Interviewer: The target is a Roadblock/LAMTOR2 domain-containing protein from a Euryarchaeota archaeon.

Target sequence: MADVPPVLSVRPQSLTRVSEILSGLRRLPGVDGAALARMDGVMVAQILNRTVDHRRVASVSAGLVQTSNMAAQEIGRREASHTIVATAEGDIVVRQVGEDFALAVILRPEANLGLVLLHIGRASEELRVVLGSAAP

Starting minibinder: MVRIERLPEFRFPGEGFRLYPLNVEIKGELFLVFFLEPETDLTSEEFYEKKEDEIERIIRRIEEYFRQ

Designer: Every structure and outcome here is computed, with no binding measured.

Interviewer: The first candidate combines Gly28Trp and Phe31Asn. The binder's Gly28 has no steady contact, while Phe31 rests against the target's His82 and Leu117. Would ordering it give me a better binder?

Designer: No, a far worse one is predicted, with no reliable placement on the target. Losing the ring may uncover a hydrophobic patch, though the bulky tryptophan could also contribute.

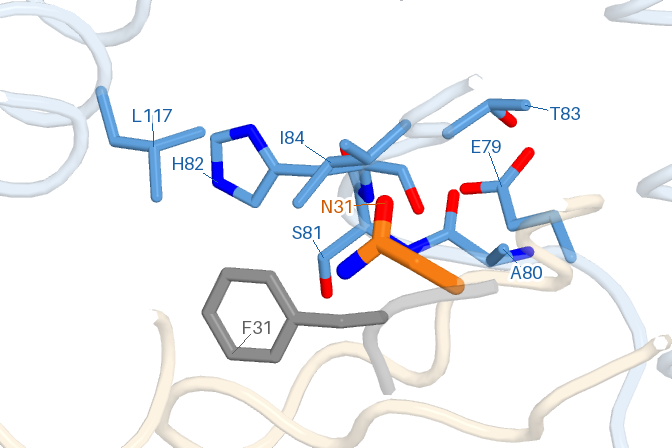
Phe31Asn, overlaid on the earlier pose near the target's His82, Ile84 and Leu117, with the old side chain gray, the new one orange and target residues blue. Each close-up shows one of several predicted models, with close polar atoms joined by dashes; the discussion ignores those that don't recur across predictions.

Interviewer: Arg18, on the binder's third strand, has no lasting target contact. If Arg18Leu were made, would binding suffer?

Designer: No, it is expected to hold steady. Leucine makes no steady contact either, so the starting design remains the current lead.

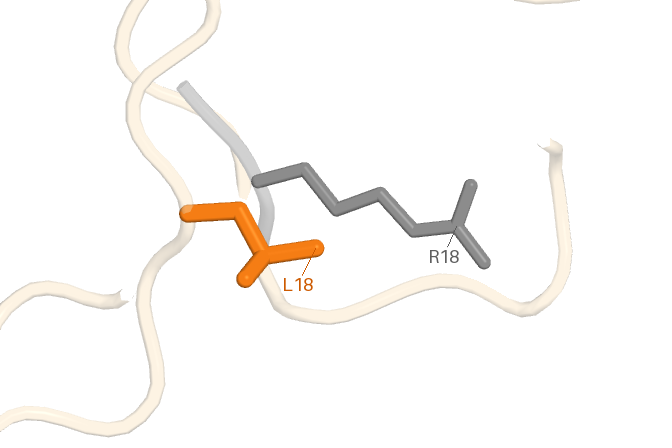
Arg18Leu, with no target residue near enough to draw.

Interviewer: The binder's Phe10 touches the target's Thr67, and its helical Tyr65 lies against the target's Gly114, Leu117 and Leu118. Do Phe10Asp and Tyr65Glu render it less effective?

Designer: Yes, less effective in the prediction, and its position becomes uncertain. Burying short acidic side chains is probably costly, but either substitution could be responsible.

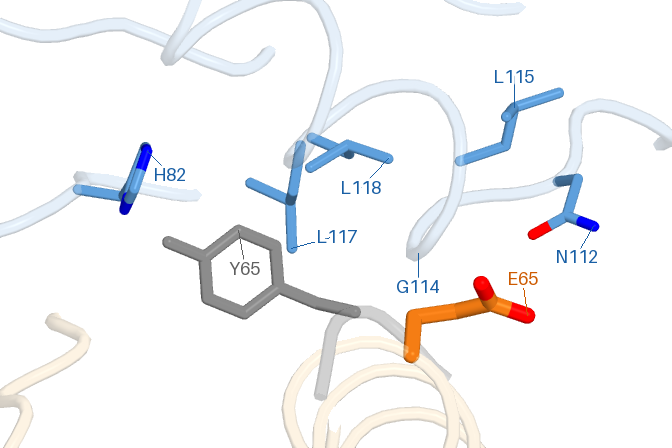
Tyr65Glu beside the target's Gly114, Leu117 and Leu118.

Interviewer: On the binder's fourth strand, Leu32 touches the target's Ser68 and makes backbone hydrogen bonds to His82 and Ile84, while Phe35 meets the target's Ala86. Should I prioritize Leu32Phe with Phe35Met?

Designer: No particular reason; predicted binding is about unchanged. Phe32 adds the target's Ala71 and Thr83, but Met35 only grazes Ala86. Gains and losses may cancel.

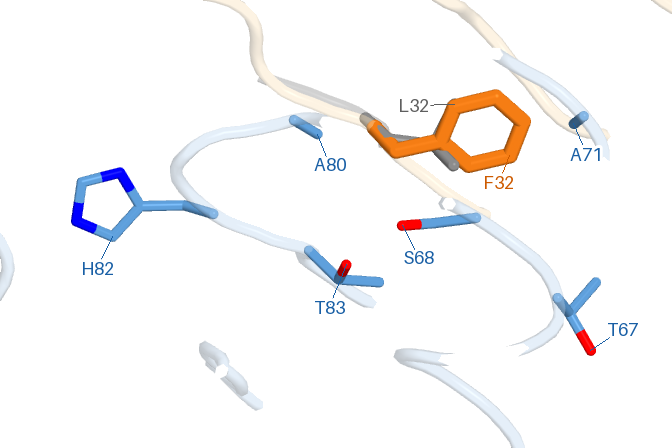
Leu32Phe near the target's Ser68, Ala71 and Thr83.

Interviewer: Phe31Pro and Leu32Ile alter that strand where it meets the target's His82, Leu117 and Ser68. Tell me whether this candidate gains or loses affinity.

Designer: It loses predicted affinity, and no dependable pose emerges. Proline removes both the aromatic ring and a backbone hydrogen bond donor, which plausibly disrupts the strand. Isoleucine's part is unresolved.

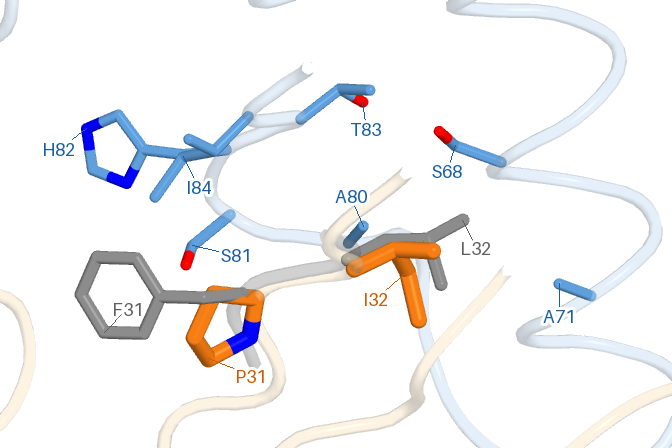
Leu32Ile and Phe31Pro near the target's Ser68, His82 and Ile84.

Interviewer: My colleague thinks Phe31Glu alone, replacing the ring against the target's His82 and Leu117, binds more poorly than the current lead. Is that true?

Designer: The prediction agrees, by a wide margin, and cannot place the binder with confidence. This isolates position 31. Together with the asparagine and proline candidates, it suggests that this spot needs a large hydrophobic side chain.

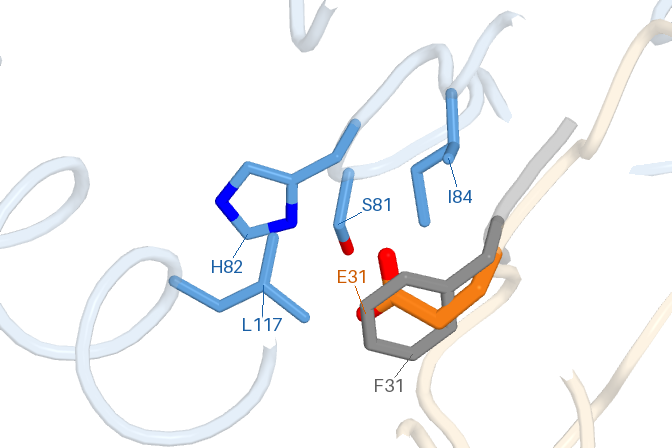
Phe31Glu beside the target's His82, Ile84 and Leu117.

Interviewer: The binder's Phe34 sits against the target's Thr67, Thr83 and Val85, with backbone bonds to Ile84 and Ala86. Would ordering Phe34Tyr give me a better binder?

Designer: No, an equivalent one is predicted. Tyrosine trades Thr67 for Leu64 and hydrogen bonds to the target's Ser68. That bond may only repay the cost of taking a hydroxyl out of water.

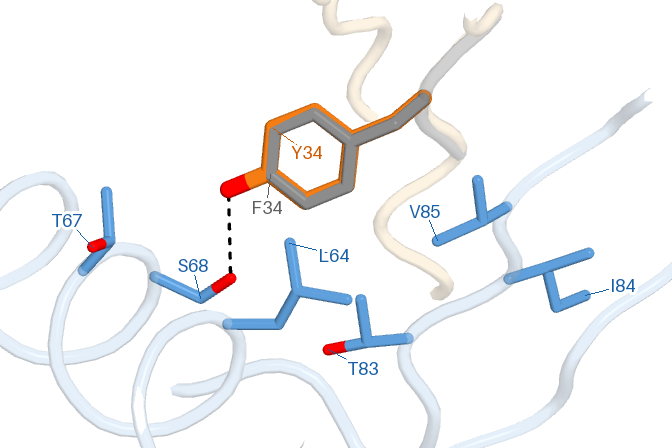
Phe34Tyr among the target's Leu64, Ser68, Thr83 and Val85.

Interviewer: Next come Leu32Ala, facing the target's Ser68, and Glu64Leu, at a helix position that skims the target's Asn112 and Gly114. Would binding suffer?

Designer: No, modelled binding holds steady. Ala32 keeps Ser68 and the backbone bonds, and the binder's Leu64 stays peripheral. Position 32 apparently can do without leucine's bulk. We still keep the starting design.

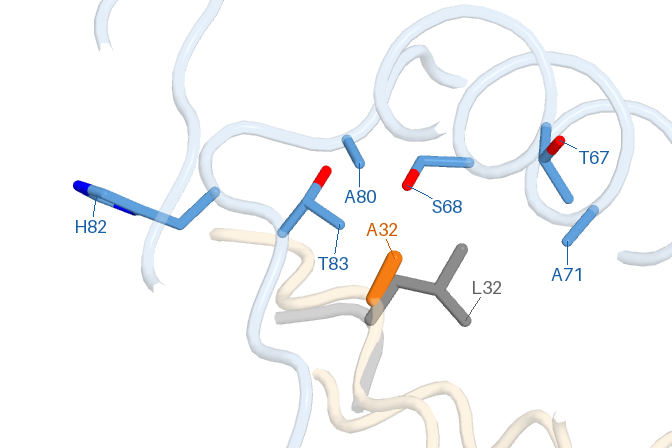
Leu32Ala near the target's Ser68, Ala71 and Thr83.

Interviewer: The binder's Glu5 brushes the target's Ile75, and Tyr65 covers the target's Gly114, Leu117 and Leu118. Do Glu5Thr and Tyr65Arg render it less effective?

Designer: No, the prediction is more effective, and this becomes the current lead. Thr5 settles against Ile75, perhaps helped by its methyl group. Arg65 keeps all three contacts, plausibly through its long hydrocarbon stem. Neither can be credited alone.

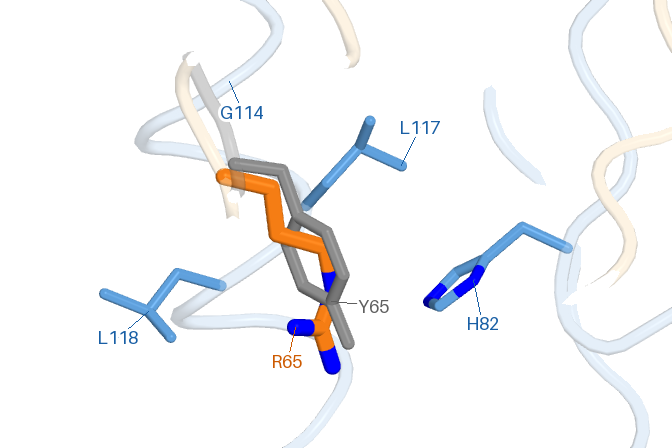
Tyr65Arg beside the target's Gly114, Leu117 and Leu118.

Interviewer: In this lead, Leu32 touches the target's Ser68 and Ala71. Should I prioritize Leu32Val?

Designer: Yes, prioritize it; predicted binding rises sharply, making it the current lead. Valine keeps those contacts and the backbone bonds and adds the target's Ala80, while the binder's Glu25 gains Ile75. Compact, beta-branched valine favors strands and may seat this one better. Isoleucine is also beta-branched, but appeared only alongside Phe31Pro.

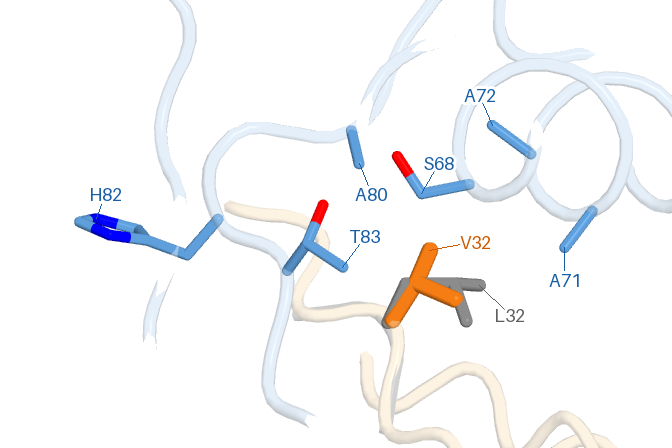
Leu32Val among the target's Ser68, Ala71 and Ala80.

Interviewer: The binder's helical Arg61 forms a salt bridge with the target's Asp91, hydrogen bonds to the Ala111 backbone and touches Leu113. Does Arg61Ile gain or lose affinity?

Designer: It loses affinity in the model. Isoleucine retains only Leu113, and the binder's Ile58, Ile62 and Arg65 each lose a contact, although its Phe12 gains some. Arginine's polar bonds probably anchor the helix.

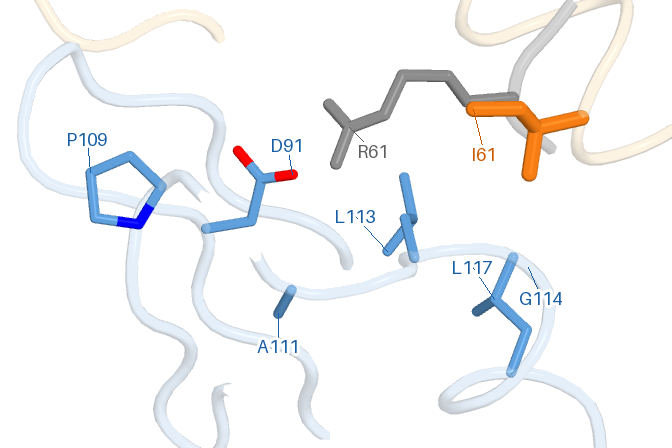
Arg61Ile near the target's Asp91, Ala111 and Leu113.

Interviewer: The binder's Phe12 grazes the target's Thr67, while Asn23 hydrogen bonds to the target's Ala71 backbone and touches Ile75. Is my colleague right that Phe12Leu with Asn23Leu binds more poorly?

Designer: No, predicted binding is comparable, so the lead stays. Leu12 has no steady contact. Leu23 lies against Ala71 and Ile75, seemingly exchanging a hydrogen bond for hydrophobic contact of similar worth.

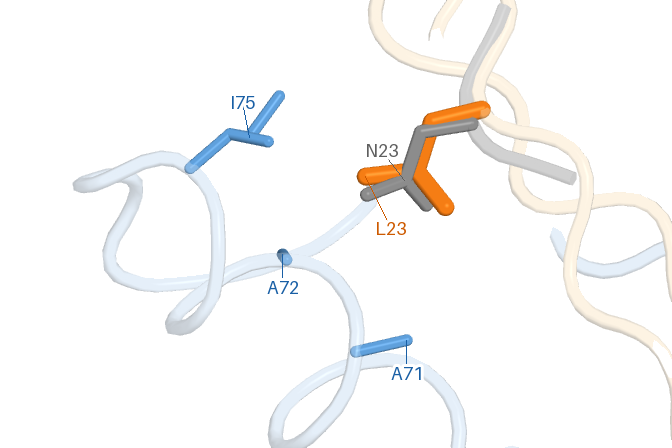
Asn23Leu beside the target's Ala71, Ala72 and Ile75.

Interviewer: The binder's Thr40 is in a loop without steady target contact, and Glu64 only skims the target's Gly114. Would ordering Thr40Ser with Glu64Gly give me a better binder?

Designer: Yes, a better one is predicted, and it becomes the current lead. Neither new residue adds contacts, but the binder's Gln68 now meets the target's Gly114 and Leu118. The helix end may settle differently, though the contacts leave the cause unclear.

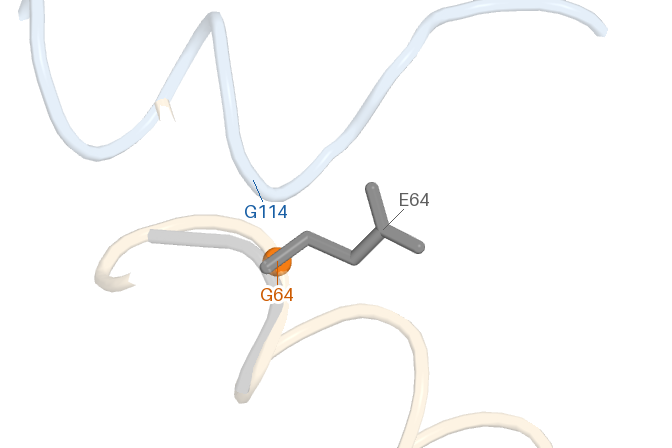
Glu64Gly near the target's Gly114.

Interviewer: The binder's Thr5 touches the target's Ile75, and Ile62 nestles against the target's Ile84 and Leu117. If Thr5Ile and Ile62Thr were made, would binding suffer?

Designer: Yes, predicted binding suffers badly. Ile5 keeps its contact, but Thr62 only just reaches Ile84, Leu113 and Leu117. A smaller, polar residue on that hydrophobic patch is the likelier cause, though it isn't isolated.

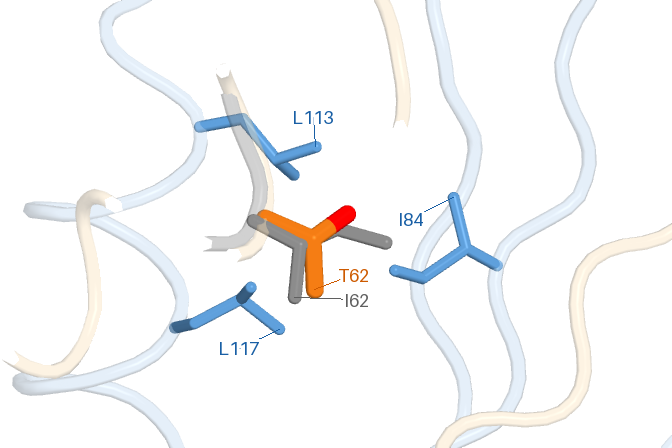
Ile62Thr facing the target's Ile84, Leu113 and Leu117.

Interviewer: Does Asn23Leu alone, at the contact with the target's Ala71 backbone and Ile75, render the binder less effective?

Designer: No; it is modelled as about equally effective. Leucine touches both residues, but the binder's Val32 loses Ala71 and its Gly28 loses a backbone hydrogen bond to the target's Arg77. It looks like an even trade.

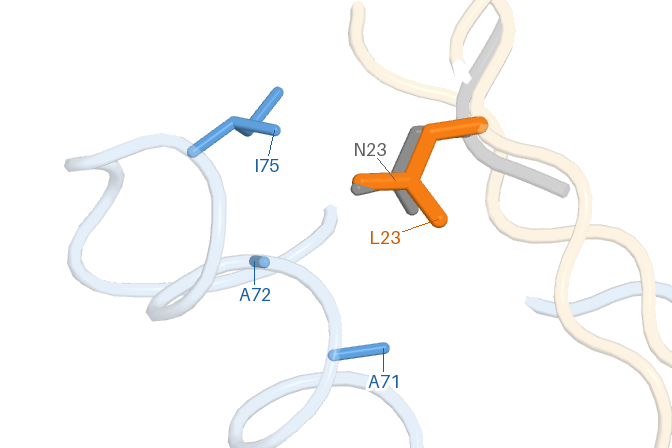
Asn23Leu near the target's Ala71, Ala72 and Ile75.

Interviewer: Should I prioritize Asn23Leu, again facing the target's Ala71 and Ile75, together with Lys27Glu, at a loop position with no steady contact?

Designer: No particular reason; expected binding is essentially unchanged. Leu23 behaves as before, and Glu27 finds no partner, which probably explains why reversing the charge matters little.

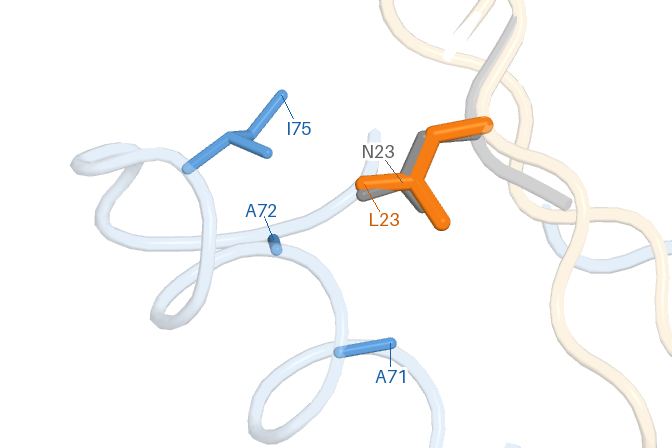
Asn23Leu, from the candidate with Lys27Glu, beside the target's Ala71 and Ile75.

Interviewer: In the current lead, Phe12 has no steady contact, and Leu36, on the fourth strand, brushes the target's Val85 and Ala86. Does Phe12Leu with Leu36Pro gain or lose affinity?

Designer: It loses computed affinity despite new contacts. Leu12 reaches the target's Val60, Gly63 and Leu64, and Pro36 meets Val85 and Thr87, but the binder's Val33 loses Ile84. Proline may distort the strand pairing, though it never appears alone.

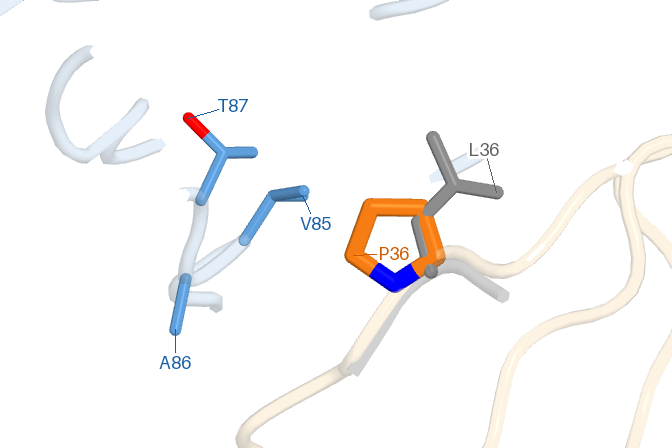
Leu36Pro beside the target's Val85, Ala86 and Thr87.

Interviewer: The binder's Phe10 rests on the target's Thr67 and Ala71, and Arg65 on Gly114, Leu117 and Leu118. Is my colleague right that Phe10Leu with Arg65Gln binds more poorly?

Designer: Yes, far more poorly, according to the prediction. Leu10 only skims Thr67, while Gln65 keeps all three contacts. That points toward the lost ring, but glutamine's shorter, uncharged side chain could matter too.

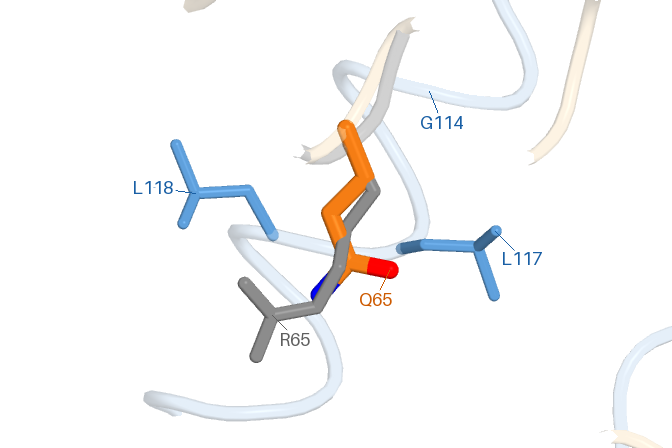
Arg65Gln beside the target's Gly114, Leu117 and Leu118.

Interviewer: Neither Phe12 nor Arg18 of the binder holds a steady target contact. Would ordering Phe12Leu with Arg18Leu give me a better binder?

Designer: No, an equivalent one is predicted. Neither leucine engages the target, and losing the Phe10 contact with the target's Ala71 and the Gly28 bond to its Arg77 seems to cost little. The lead stays.

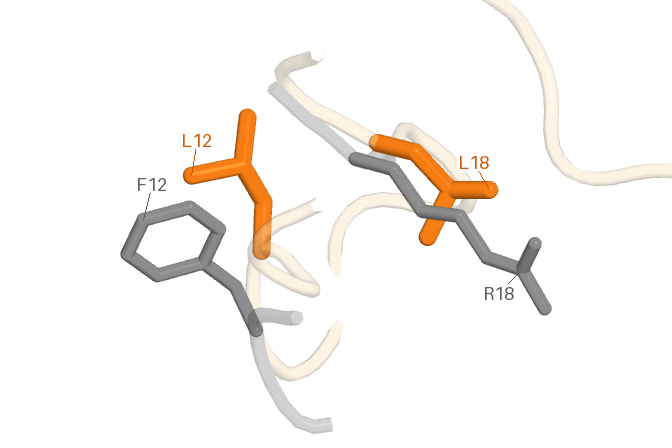
Phe12Leu and Arg18Leu, with no target residue near enough to draw.

Interviewer: Which design comes out best overall?

Designer: The one carrying Glu5Thr, Leu32Val, Thr40Ser, Glu64Gly and Tyr65Arg. It is predicted to bind far better than the start, with a confidently modelled interface.

Its sequence is: MVRITRLPEFRFPGEGFRLYPLNVEIKGELFVVFFLEPESDLTSEEFYEKKEDEIERIIRRIEGRFRQ

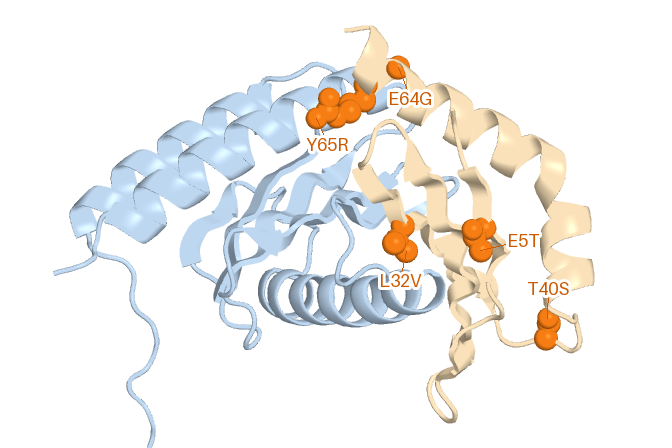
The whole final complex, with the target pale blue, the binder pale orange and side chains that differ from the start as orange spheres.

Interviewer: What does this target want from a binder?

Designer: The predictions favor a strand, binder residues 30 to 34, whose backbone pairs with the target's Ser81 to Ala86. It does best with phenylalanine at 31 against the target's His82 and Leu117, compact valine at 32, and an aromatic ring at 34.

On the binder's helix, they favor arginine at 61 for the target's Asp91, hydrophobic isoleucine at 62 for Ile84 and Leu117, and a long side chain such as arginine at 65, across Leu117 and Leu118. Against the target's Thr67 to Ile75 helix, the best design places Phe10 and Thr5. Binder positions 12, 18, 23 and 27 appear tolerant of the substitutions tried.

The predictions argue most directly against putting an acid at 31 or giving up Arg61. With less certainty, since these came in pairs, they also disfavor proline in the pairing strand, a small polar residue at 62 and loss of the ring at 10.